# Designing a nanobody against pathogenesis-related protein 1

The target is bacterial pathogenesis-related protein 1: MKPSVLSILAFLLSASMASYAANREPKDMAGHMIRAHNQIRKSLDLEGLTWSEPIAAYARQWAKHLATRGGCAMKHRPRTGKYAQRYGENIYWASPTRWSDGRREVQSIDPGVPVKRWADEAANYDYPTNTCDPGKVCGHYTQVVWRNSKQLGCAMALCPNKGQIWVCNYDPPGNYIGEKPY

The starting nanobody, numbered sequentially: QVQLVESGGGLVQAGDSLRLACAASGITFSDYNMGWFRQAPGKEREYIARITPGDGSAYYADSVKGRYTISRDNAKNTAYLQMNSLKPEDTANYYCAADTRGSRSGYRIEYLYWGQGTQVTVSS

Folding the sequences together gives this model.
């Protein structure tokens, strides 16, 4: 396809998708994230999380870093140093929508989607033994349902490749080795 | 170079008390979670207690709740484990550990720094 036609279509589609998905985080990010977490926590008779805008700003800093300098990849904050992780951390990545004609678009993702993906790990987790099925991951779920976590803050950033990074941070942190989540 | 050095272990009788200490160097101690773990011969390492940086909230494994108390003295860069009403089943090598305030929710990983352990032996 000639560059002029593809460029016009890409600009129009990029502007439209950016206007719908990329210009801002989902409306009422706080409400949706809290509702999604607390529905799961209530099913376990746990106290609900409350939103923290300072923690959301902290999550946003890392989401933007991953989207720009981090190659749009899921990487936790470093363990030590100036930018070391200070809270519990869950990260979710979503690829662009890829159409058969080669176009890439930002997916429209509700905040409940990352939370559901994290909570689905419950199927891999054995509470009586506090173990995770071999070769599986459980740490996103155990952080979602960590009894002693009280505050939540989340953010999303768009990647240049039309992917997106979601970060949630939790205070106090969960997932300390040897401890059960609840 | 980070070092955690445990002390206070020994041989005691059932019902006795012991106080373990963990002296830390090479970290900003007040920023770290401090934890105690133990390992009996032939068994997996067992979580015992953790004390948070900042407000000093303490958490305990069910096996020791009510008998053990974890504390910290930030001025001395030292964490403590007070062990009361000791039982033969408490016989183990006791390790202190330190980890940053944050944790990784994608996976559970070892504490960042570990001591070499101090032996506690409780005879009946």
């Amino acid at each position: 396809m000639k560059p002029s036609v593809l460029s016009i279509l890409a600009f129009l589609l990029s502007a439209s998708m950016a206007s719908y998905a990329a210009n801002r985080e989902p409306k009422d990010m706080a409400g949706h994230m809290i509702r999604a977490h607390n529905q799961i926590r209530k099913s376990l008779d746990l106290e609900g999380l409350t939103w923290s805008e300072p923690i959301a700003a902290y999550a946003r800093q890392w989401a933007k870093h991953l989207a720009t300098r981090g190659g749009c990849a899921m990487k936790h904050r470093p363990r030590t140093g100036k930018y070391a992780q200070r809270y519990g951390e869950n990260i979710y990545w979503a690829s662009p929508t890829r159409w058969s004609d080669g176009r890439r678009e930002v997916q429209s993702i509700d905040p409940g989607v990352p939370v559901k993906r994290w909570a689905d790990e419950a199927a891999n987790y054995d509470y009586p033994t506090n173990t995770c099925d071999p070769g599986k991951v459980c740490g996103h779920y155990t952080q979602v349902v960590w009894r002693n976590s009280k505050q939540l803050g989340c953010a999303m950033a768009l990647c240049p490749n039309k992917g997106q990074i979601w970060v949630c941070n939790y205070d106090p942190p969960g997932n300390y080795i040897g401890e059960k989540p609840y | 170079q980070v070092q955690l050095v445990e002390s206070g272990g020994g041989l005691v009788q059932a019902g006795d008390s012991l106080r373990l200490a963990c002296a830390a160097s090479g970290i900003t101690f007040s920023d770290y979670n401090m934890g105690w773990f133990r390992q009996a011969p032939g068994k997996e390492r067992e979580y015992i207690a953790r004390i948070t940086p900042g407000d000093g909230s303490a958490y305990y494994a069910d096996s020791v709740k009510g008998r053990y108390t974890i504390s910290r003295d930030n001025a001395k860069n030292t964490a403590y484990l007070q062990m009361n009403s000791l039982k033969p089943e408490d016989t183990a090598n006791y390790y202190c550990a330190a980890d940053t305030r944050g944790s990784r929710s994608g996976y559970r990983i070892e504490y960042l720094y570990w001591g070499q352990g101090t032996q506690v032996t409780v005879s009946s």

Every structure and every effect on binding below is computed, not measured.

1. How should a design with arginine 101 to isoleucine, serine 103 to glycine, serine 105 to glutamine and glutamate 110 to proline rank against the start? In the binder's CDR3 loop, Arg101 contacts target Arg86 and Asp171, Ser103 target Gln85 and Gly174, and Ser105 target Glu89 and Asn90; Glu110 makes little contact. Result: above it in predicted binding, making this the current lead. The backbones of binder Gln105, Gly106 and Pro110 now hydrogen-bond to target His76, Gly139 and Arg79 respectively, suggesting a better-seated loop.

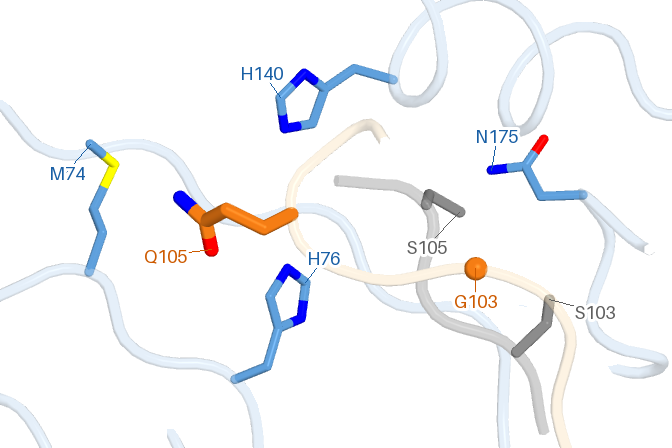
Serine 105 to glutamine and serine 103 to glycine near target His76 and Asn175, with old side chains gray, new ones orange and target residues blue. Throughout, dashed lines are the polar contacts of just the one model drawn; the text follows the consensus of the predictions, so the two can differ.

2. Do isoleucine 101 to arginine and arginine 104 to glycine bring a gain in computed affinity? Binder Ile101 rests against target Gln85 and Arg86, while Arg104 contacts target His76, Arg77, Arg79 and Gln85. Result: yes, predicted affinity improves, and this becomes the current lead. The pose shifts, and the backbones of binder Gly104 and Gly102 bond to target Gly174 and Gln85. Glycine's flexibility and less positive charge beside target Arg79 may help, although the restored Arg101 sits against the target's positive Arg86.

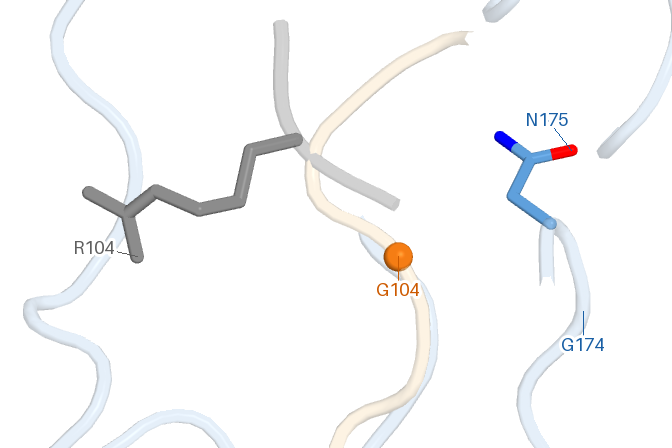
Arginine 104 to glycine near target Gly174 and Asn175, with the old binder overlaid on the new pose.

3. Should we expect a boost from asparagine 33 to tyrosine, glycine 103 to arginine, tyrosine 107 to tryptophan and isoleucine 109 to arginine? Binder Asn33 hydrogen-bonds to target Tyr176, and Tyr107 to the target backbone at Asn130 and Thr131; the others only graze the surface. Result: no, expect a steep decline. Tyr33 keeps its bond and Trp107 packs broadly without hydrogen bonds, while Arg109 approaches target Arg79. Binder Gly102 and Gly104 lose their previous bonds, suggesting a disturbed loop.

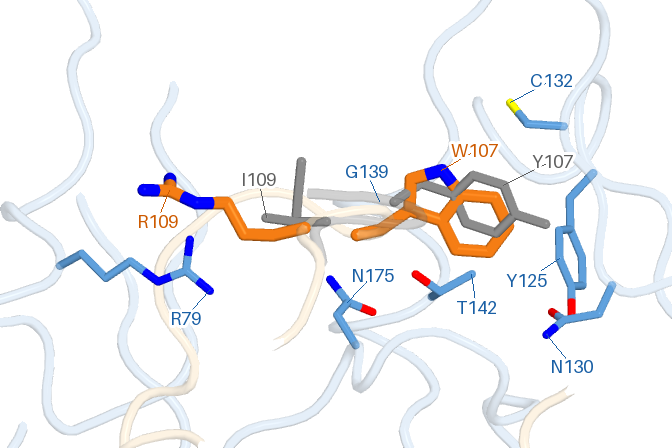
Tyrosine 107 to tryptophan and isoleucine 109 to arginine, with target Arg79, Tyr125 and Asn130.

4. If we swap glutamine 105 to threonine and tyrosine 107 to leucine, is the binder expected to hold on differently? Gln105 contacts target His76, Arg77, Arg79 and Gln85, and Tyr107 lies against target Thr131, Cys132 and Cys138. Result: yes, its predicted hold weakens. Thr105 touches only target His76, Leu107 finds no lasting partner, and binder Pro110 loses its backbone bond. The shorter side chains probably cover too little surface together.

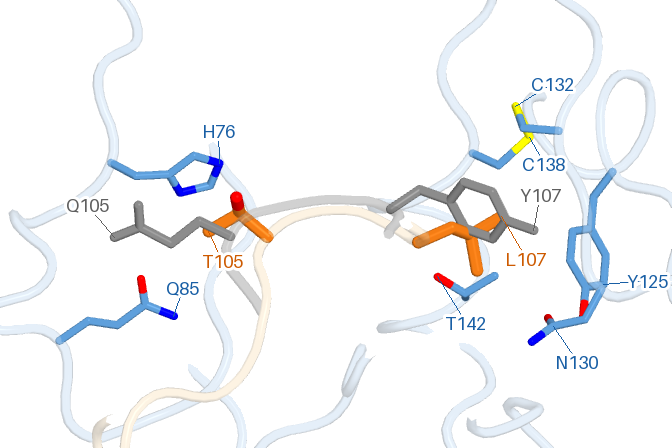
Tyrosine 107 to leucine and glutamine 105 to threonine, with target His76, Cys132 and Cys138.

5. Is a design with arginine 50 to histidine, glutamine 105 to aspartate, tyrosine 107 to phenylalanine and tyrosine 113 to glutamate predicted to bind more tightly than the current lead? Binder Arg50 forms a salt bridge with target Glu179, Gln105 and Tyr107 supply hydrogen bonds, and Tyr113 skims target Thr80. Result: no, far less tightly in the prediction. No reliable pose emerges, so loss of the salt bridge is only a possible cause.

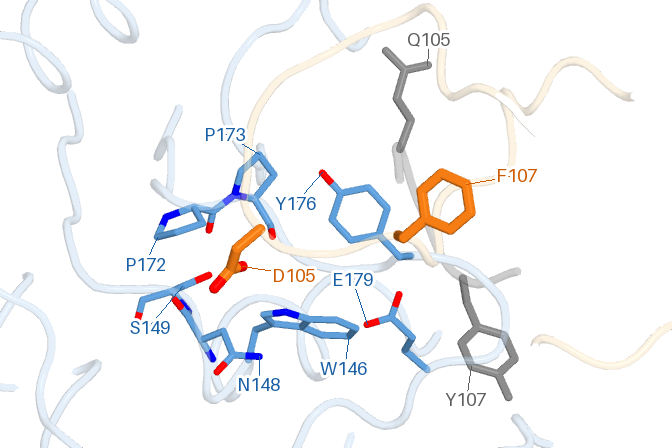
Glutamine 105 to aspartate and tyrosine 107 to phenylalanine, overlaid on the earlier pose with target Tyr176 and Glu179.

6. Is predicted binding to the target tighter with tyrosine 107 to isoleucine and proline 110 to aspartate? Binder Tyr107 bonds to target Asn130 and Thr131, and Pro110's backbone to target Arg79. Result: no, modelled binding is weaker. Ile107 packs against target Tyr125, Cys132 and Thr142 without hydrogen bonding. Asp110 hardly meets target Arg79 despite their opposite charges, hinting that loop shape matters more than charge here.

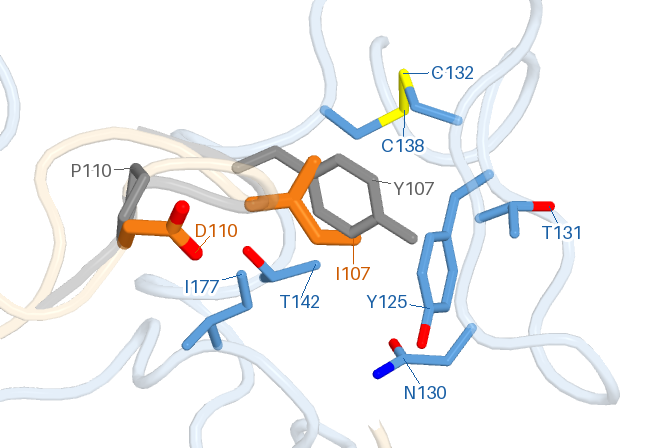
Tyrosine 107 to isoleucine and proline 110 to aspartate, with target Tyr125, Cys132 and Ile177.

7. Where does a design with tyrosine 59 to phenylalanine, aspartate 99 to glutamate, glycine 104 to proline and tyrosine 111 to glycine rank? The original residues contact target Asn148, Arg79, Gly174 and Ile177 respectively. Result: far below the current lead in predicted binding. Its placement is uncertain, but proline may restrict the loop's backbone, and Gly111 has no side chain to cover target Ile177.

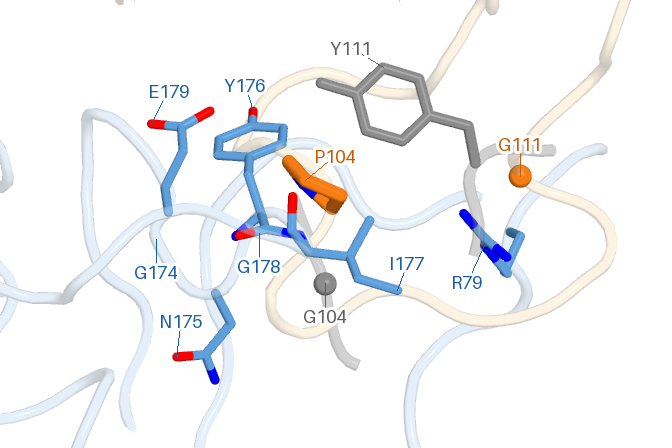
Glycine 104 to proline and tyrosine 111 to glycine, overlaid on the earlier pose with target Gly174 and Ile177.

8. Are tyrosine 107 to phenylalanine and tyrosine 111 to glutamate predicted to be affinity-raising replacements? Binder Tyr107 bonds to target Asn130 and Thr131, and Tyr111 leans on target Ile177. Result: no, computed affinity falls sharply. Phe107 still packs but lacks the hydrogen-bonding hydroxyl, while Glu111 scarcely reaches Ile177, probably a poor partner for a charged group. Binder Gly104 and Gln105 also lose backbone bonds.

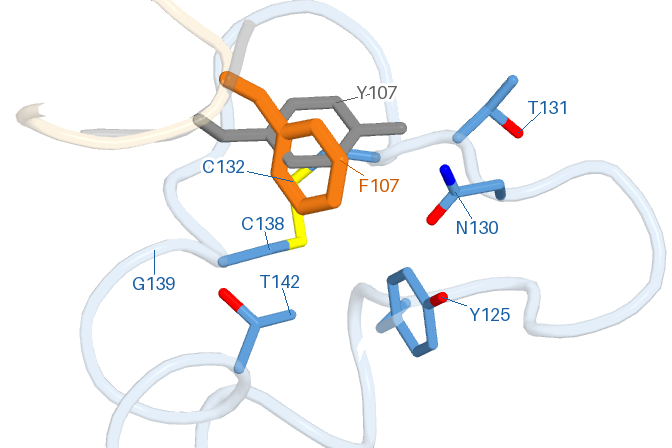
Tyrosine 107 to phenylalanine near target Tyr125, Asn130 and Thr131.

9. Should we expect threonine 100 to glutamine, glycine 104 to aspartate, glutamine 105 to serine and arginine 108 to isoleucine to boost binding? Binder Thr100 makes little contact, while the others meet target Gly174, His76 and Ile177 respectively. Result: no, expect a large drop. The pose shifts: Asp104 lies against target His76, Ser105 nearly disengages, and Ile108 stays on target Ile177. Lost hydrogen bonds along the binder's loop may explain the decline.

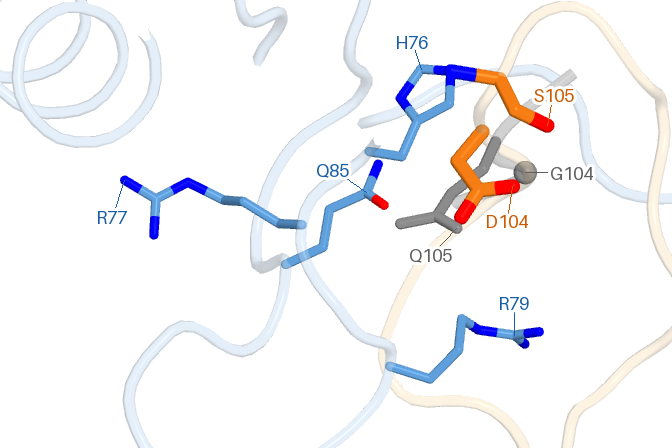
Glutamine 105 to serine and glycine 104 to aspartate near target His76 and Gln85, with the old binder overlaid on the new pose.

10. Does the binder's modelled grip change with glutamine 105 to serine and tyrosine 107 to tryptophan? Gln105 bonds to target His76, Arg77 and Gln85, and Tyr107 to target Asn130 and Thr131. Result: yes, it is predicted to loosen. Ser105 bonds to target His76 and Gln85, and Trp107 spreads onto target Tyr125 and Thr142. Broader packing apparently cannot offset the losses, which include hydrogen bonds from binder positions 107 and 110.

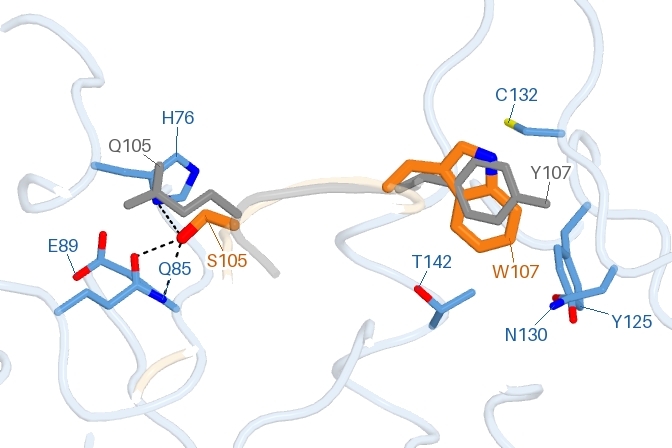
Tyrosine 107 to tryptophan and glutamine 105 to serine, with target His76, Gln85 and Tyr125.

11. Do glutamine 105 to threonine and isoleucine 109 to arginine make computed binding tighter? Binder Gln105 nestles among target His76, Arg79 and Gln85, while Ile109 brushes target Arg79 and Ile177. Result: no, predicted binding is about as tight, and the current lead stays. Arg109 sits against target Arg79 despite their like charges. New backbone bonds from binder Gly104, Thr105 and Gly106 to target Gln85, Asn175 and Gly139 may compensate for contacts lost at binder positions 105 and 107.

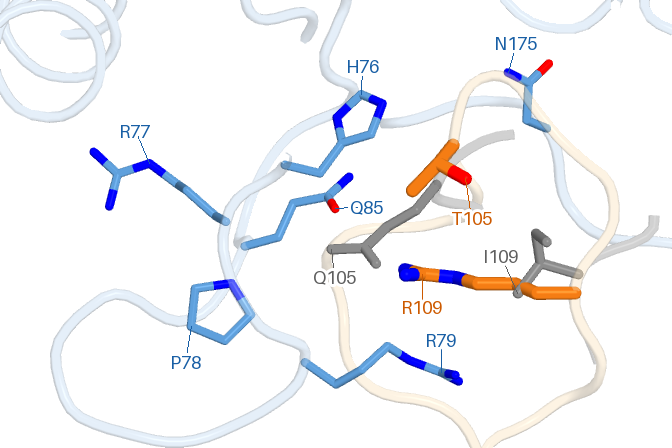
Glutamine 105 to threonine and isoleucine 109 to arginine, with target His76, Arg79 and Asn175.

12. Is the target predicted to be bound more tightly after arginine 50 to isoleucine, tyrosine 59 to glycine, isoleucine 109 to threonine and tyrosine 111 to lysine? Binder Arg50, Tyr59 and Tyr111 contact target Glu179, Asn148 and Ile177 respectively; Ile109 is peripheral. Result: no, computed binding is much weaker. The binder cannot be placed with confidence, plausibly because a salt bridge and aromatic packing disappear together.

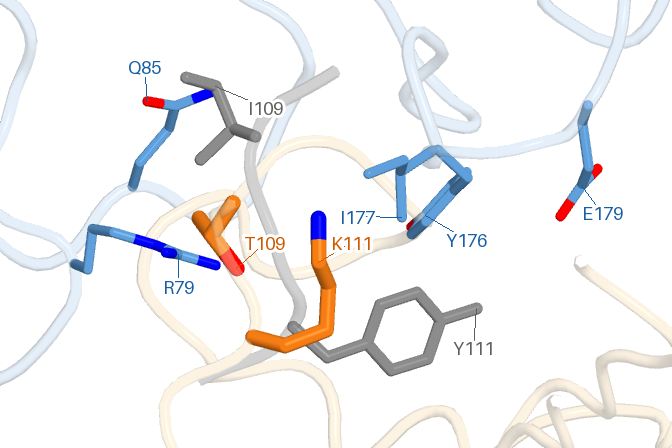
Tyrosine 111 to lysine and isoleucine 109 to threonine, overlaid on the earlier pose with target Arg79 and Ile177.

13. How does a design with arginine 50 to asparagine, aspartate 99 to glutamine, proline 110 to isoleucine and leucine 112 to phenylalanine rank? Binder Arg50 pairs with target Glu179, and the others all engage target Arg79. Result: far below the current lead, by prediction. There is no dependable structure to inspect, but neutral residues at binder positions 50 and 99 cannot form salt bridges, a likely cost.

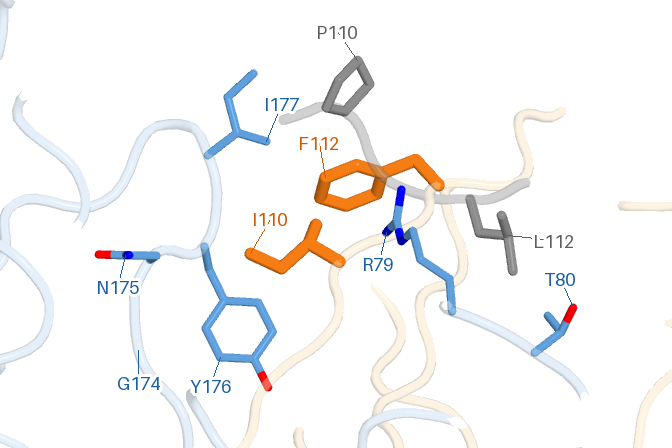
Proline 110 to isoleucine and leucine 112 to phenylalanine, overlaid on the earlier pose with target Arg79 and Thr80.

14. Does modelled affinity rise with arginine 101 to tryptophan, arginine 108 to lysine, isoleucine 109 to valine and tyrosine 111 to glutamate? Binder Arg101 touches target Arg86, while Arg108 and Tyr111 press on target Ile177, which Ile109 only grazes. Result: no, predicted affinity is greatly reduced. The pose is unresolved, though a charge replacing the Tyr111 ring is a suspect shared with design 8.

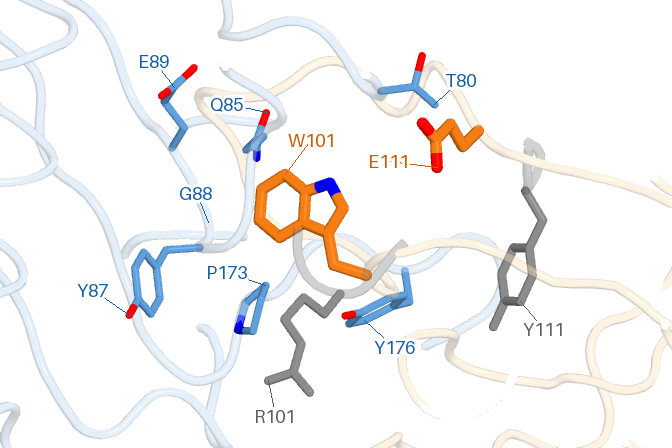
Arginine 101 to tryptophan and tyrosine 111 to glutamate, overlaid on the earlier pose with target Gln85 and Tyr176.

15. Can we expect a boost from glycine 106 to arginine and arginine 108 to proline? Binder Gly106 lightly touches target Gly139 and Asn175, and Arg108 rests on target Ile177. Result: no, expect a decline. Pro108 keeps that packing, but Arg106 gains no stable contact. Binder Tyr107 loses some packing and Pro110 its bond, suggesting that the replacements distort the surrounding loop.

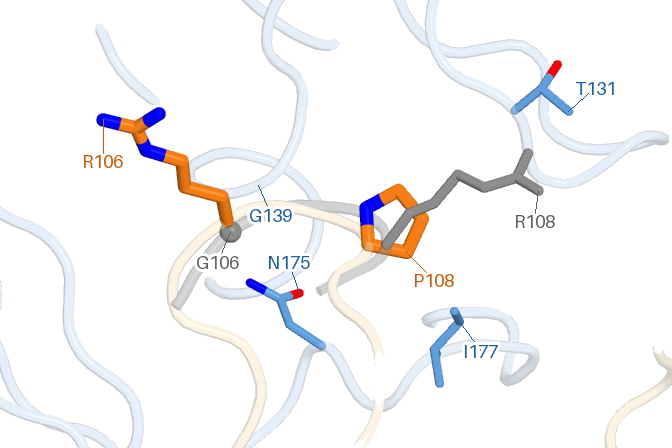
Glycine 106 to arginine and arginine 108 to proline, with target Gly139, Asn175 and Ile177.

16. Is the binder expected to hold on differently with glycine 104 to asparagine, tyrosine 107 to asparagine, arginine 108 to tryptophan and isoleucine 109 to tyrosine? The first three contact target Gly174, Thr131 and Ile177 respectively; Ile109 is marginal. Result: yes, its modelled hold is far weaker. Trp108 reaches target Tyr125, Cys138, Thr142 and Asn175, but the other new residues hardly engage. That packing probably cannot repay the hydrogen bonds lost at binder positions 104 and 107.

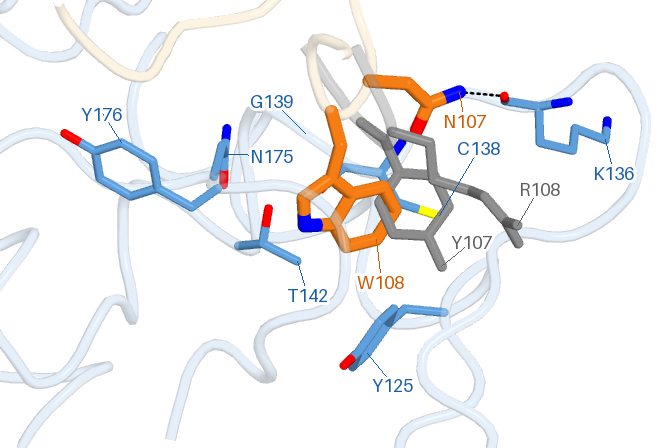
Arginine 108 to tryptophan and tyrosine 107 to asparagine, with target Tyr125, Cys138 and Thr142.

17. Is a design with arginine 101 to tryptophan, glycine 104 to serine, arginine 108 to tyrosine and tyrosine 111 to lysine expected to bind more tightly? Binder Arg101 meets target Arg86, Gly104 bonds to target Gly174, and the others lie against target Ile177. Result: no, it is predicted to bind far less tightly. Without a trustworthy pose, contacts cannot tell us which replacement is responsible.

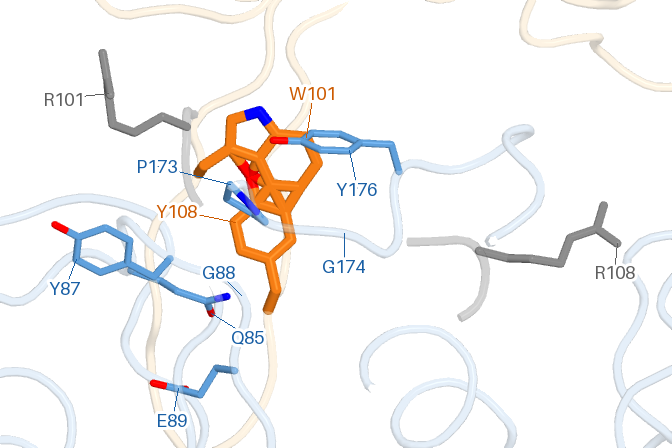
Arginine 101 to tryptophan and arginine 108 to tyrosine, overlaid on the earlier pose with target Gln85 and Gly174.

18. Compared with the current lead, is computed binding tighter with asparagine 33 to phenylalanine, arginine 50 to tyrosine, tyrosine 59 to arginine and leucine 112 to alanine? These binder residues contact target Tyr176, Glu179, Asn148 and Arg79 respectively. Result: no, predicted binding is much weaker. The model settles on no convincing arrangement; giving up the Asn33 hydrogen bond, Arg50 salt bridge and Leu112 packing may all contribute.

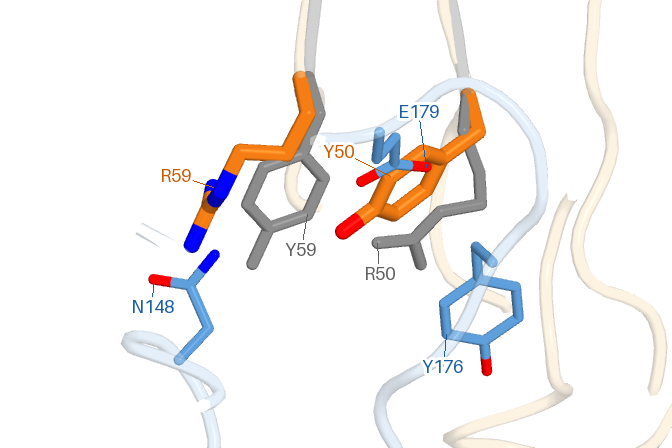
Arginine 50 to tyrosine and tyrosine 59 to arginine, overlaid on the earlier pose with target Asn148, Tyr176 and Glu179.

The best overall is design 2: QVQLVESGGGLVQAGDSLRLACAASGITFSDYNMGWFRQAPGKEREYIARITPGDGSAYYADSVKGRYTISRDNAKNTAYLQMNSLKPEDTANYYCAADTRGGGQGYRIPYLYWGQGTQVTVSS

It carries forward Gly103, Gly104, Gln105 and Pro110, with position 101 back to arginine. It is predicted to bind far better than the start, with a confidently modelled interface.

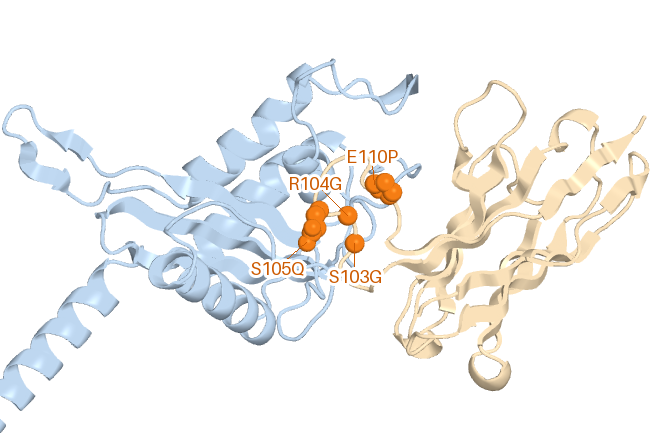
The final complex, with the target pale blue, the binder pale orange and side chains that differ from the start as orange spheres.

What does this target want? Every design changes several residues, so preferences at single positions are inferences. The predictions favor complementary charges, with binder Arg50 facing target Glu179 and binder Asp99 facing target Arg79. They also favor covering the target's Tyr176 to Glu179 stretch with the binder's polar Asn33 and aromatic Tyr111, alongside framework Phe37 and Tyr47, which are never varied.

In CDR3, the predictions favor a backbone that can hydrogen-bond directly to the target, with glycine at 104 and proline at 110. Glutamine suits binder position 105, though threonine is tolerated alongside Arg109. Tyrosine is favored at 107, where it both packs against target Cys132 and Cys138 and bonds to the nearby backbone.

The changes to avoid are those that remove these features. Every design replacing binder Tyr107 has weaker predicted binding, even with another aromatic residue there, and every design replacing Arg50, Asp99, Gly104 or Tyr111 is predicted to be far weaker.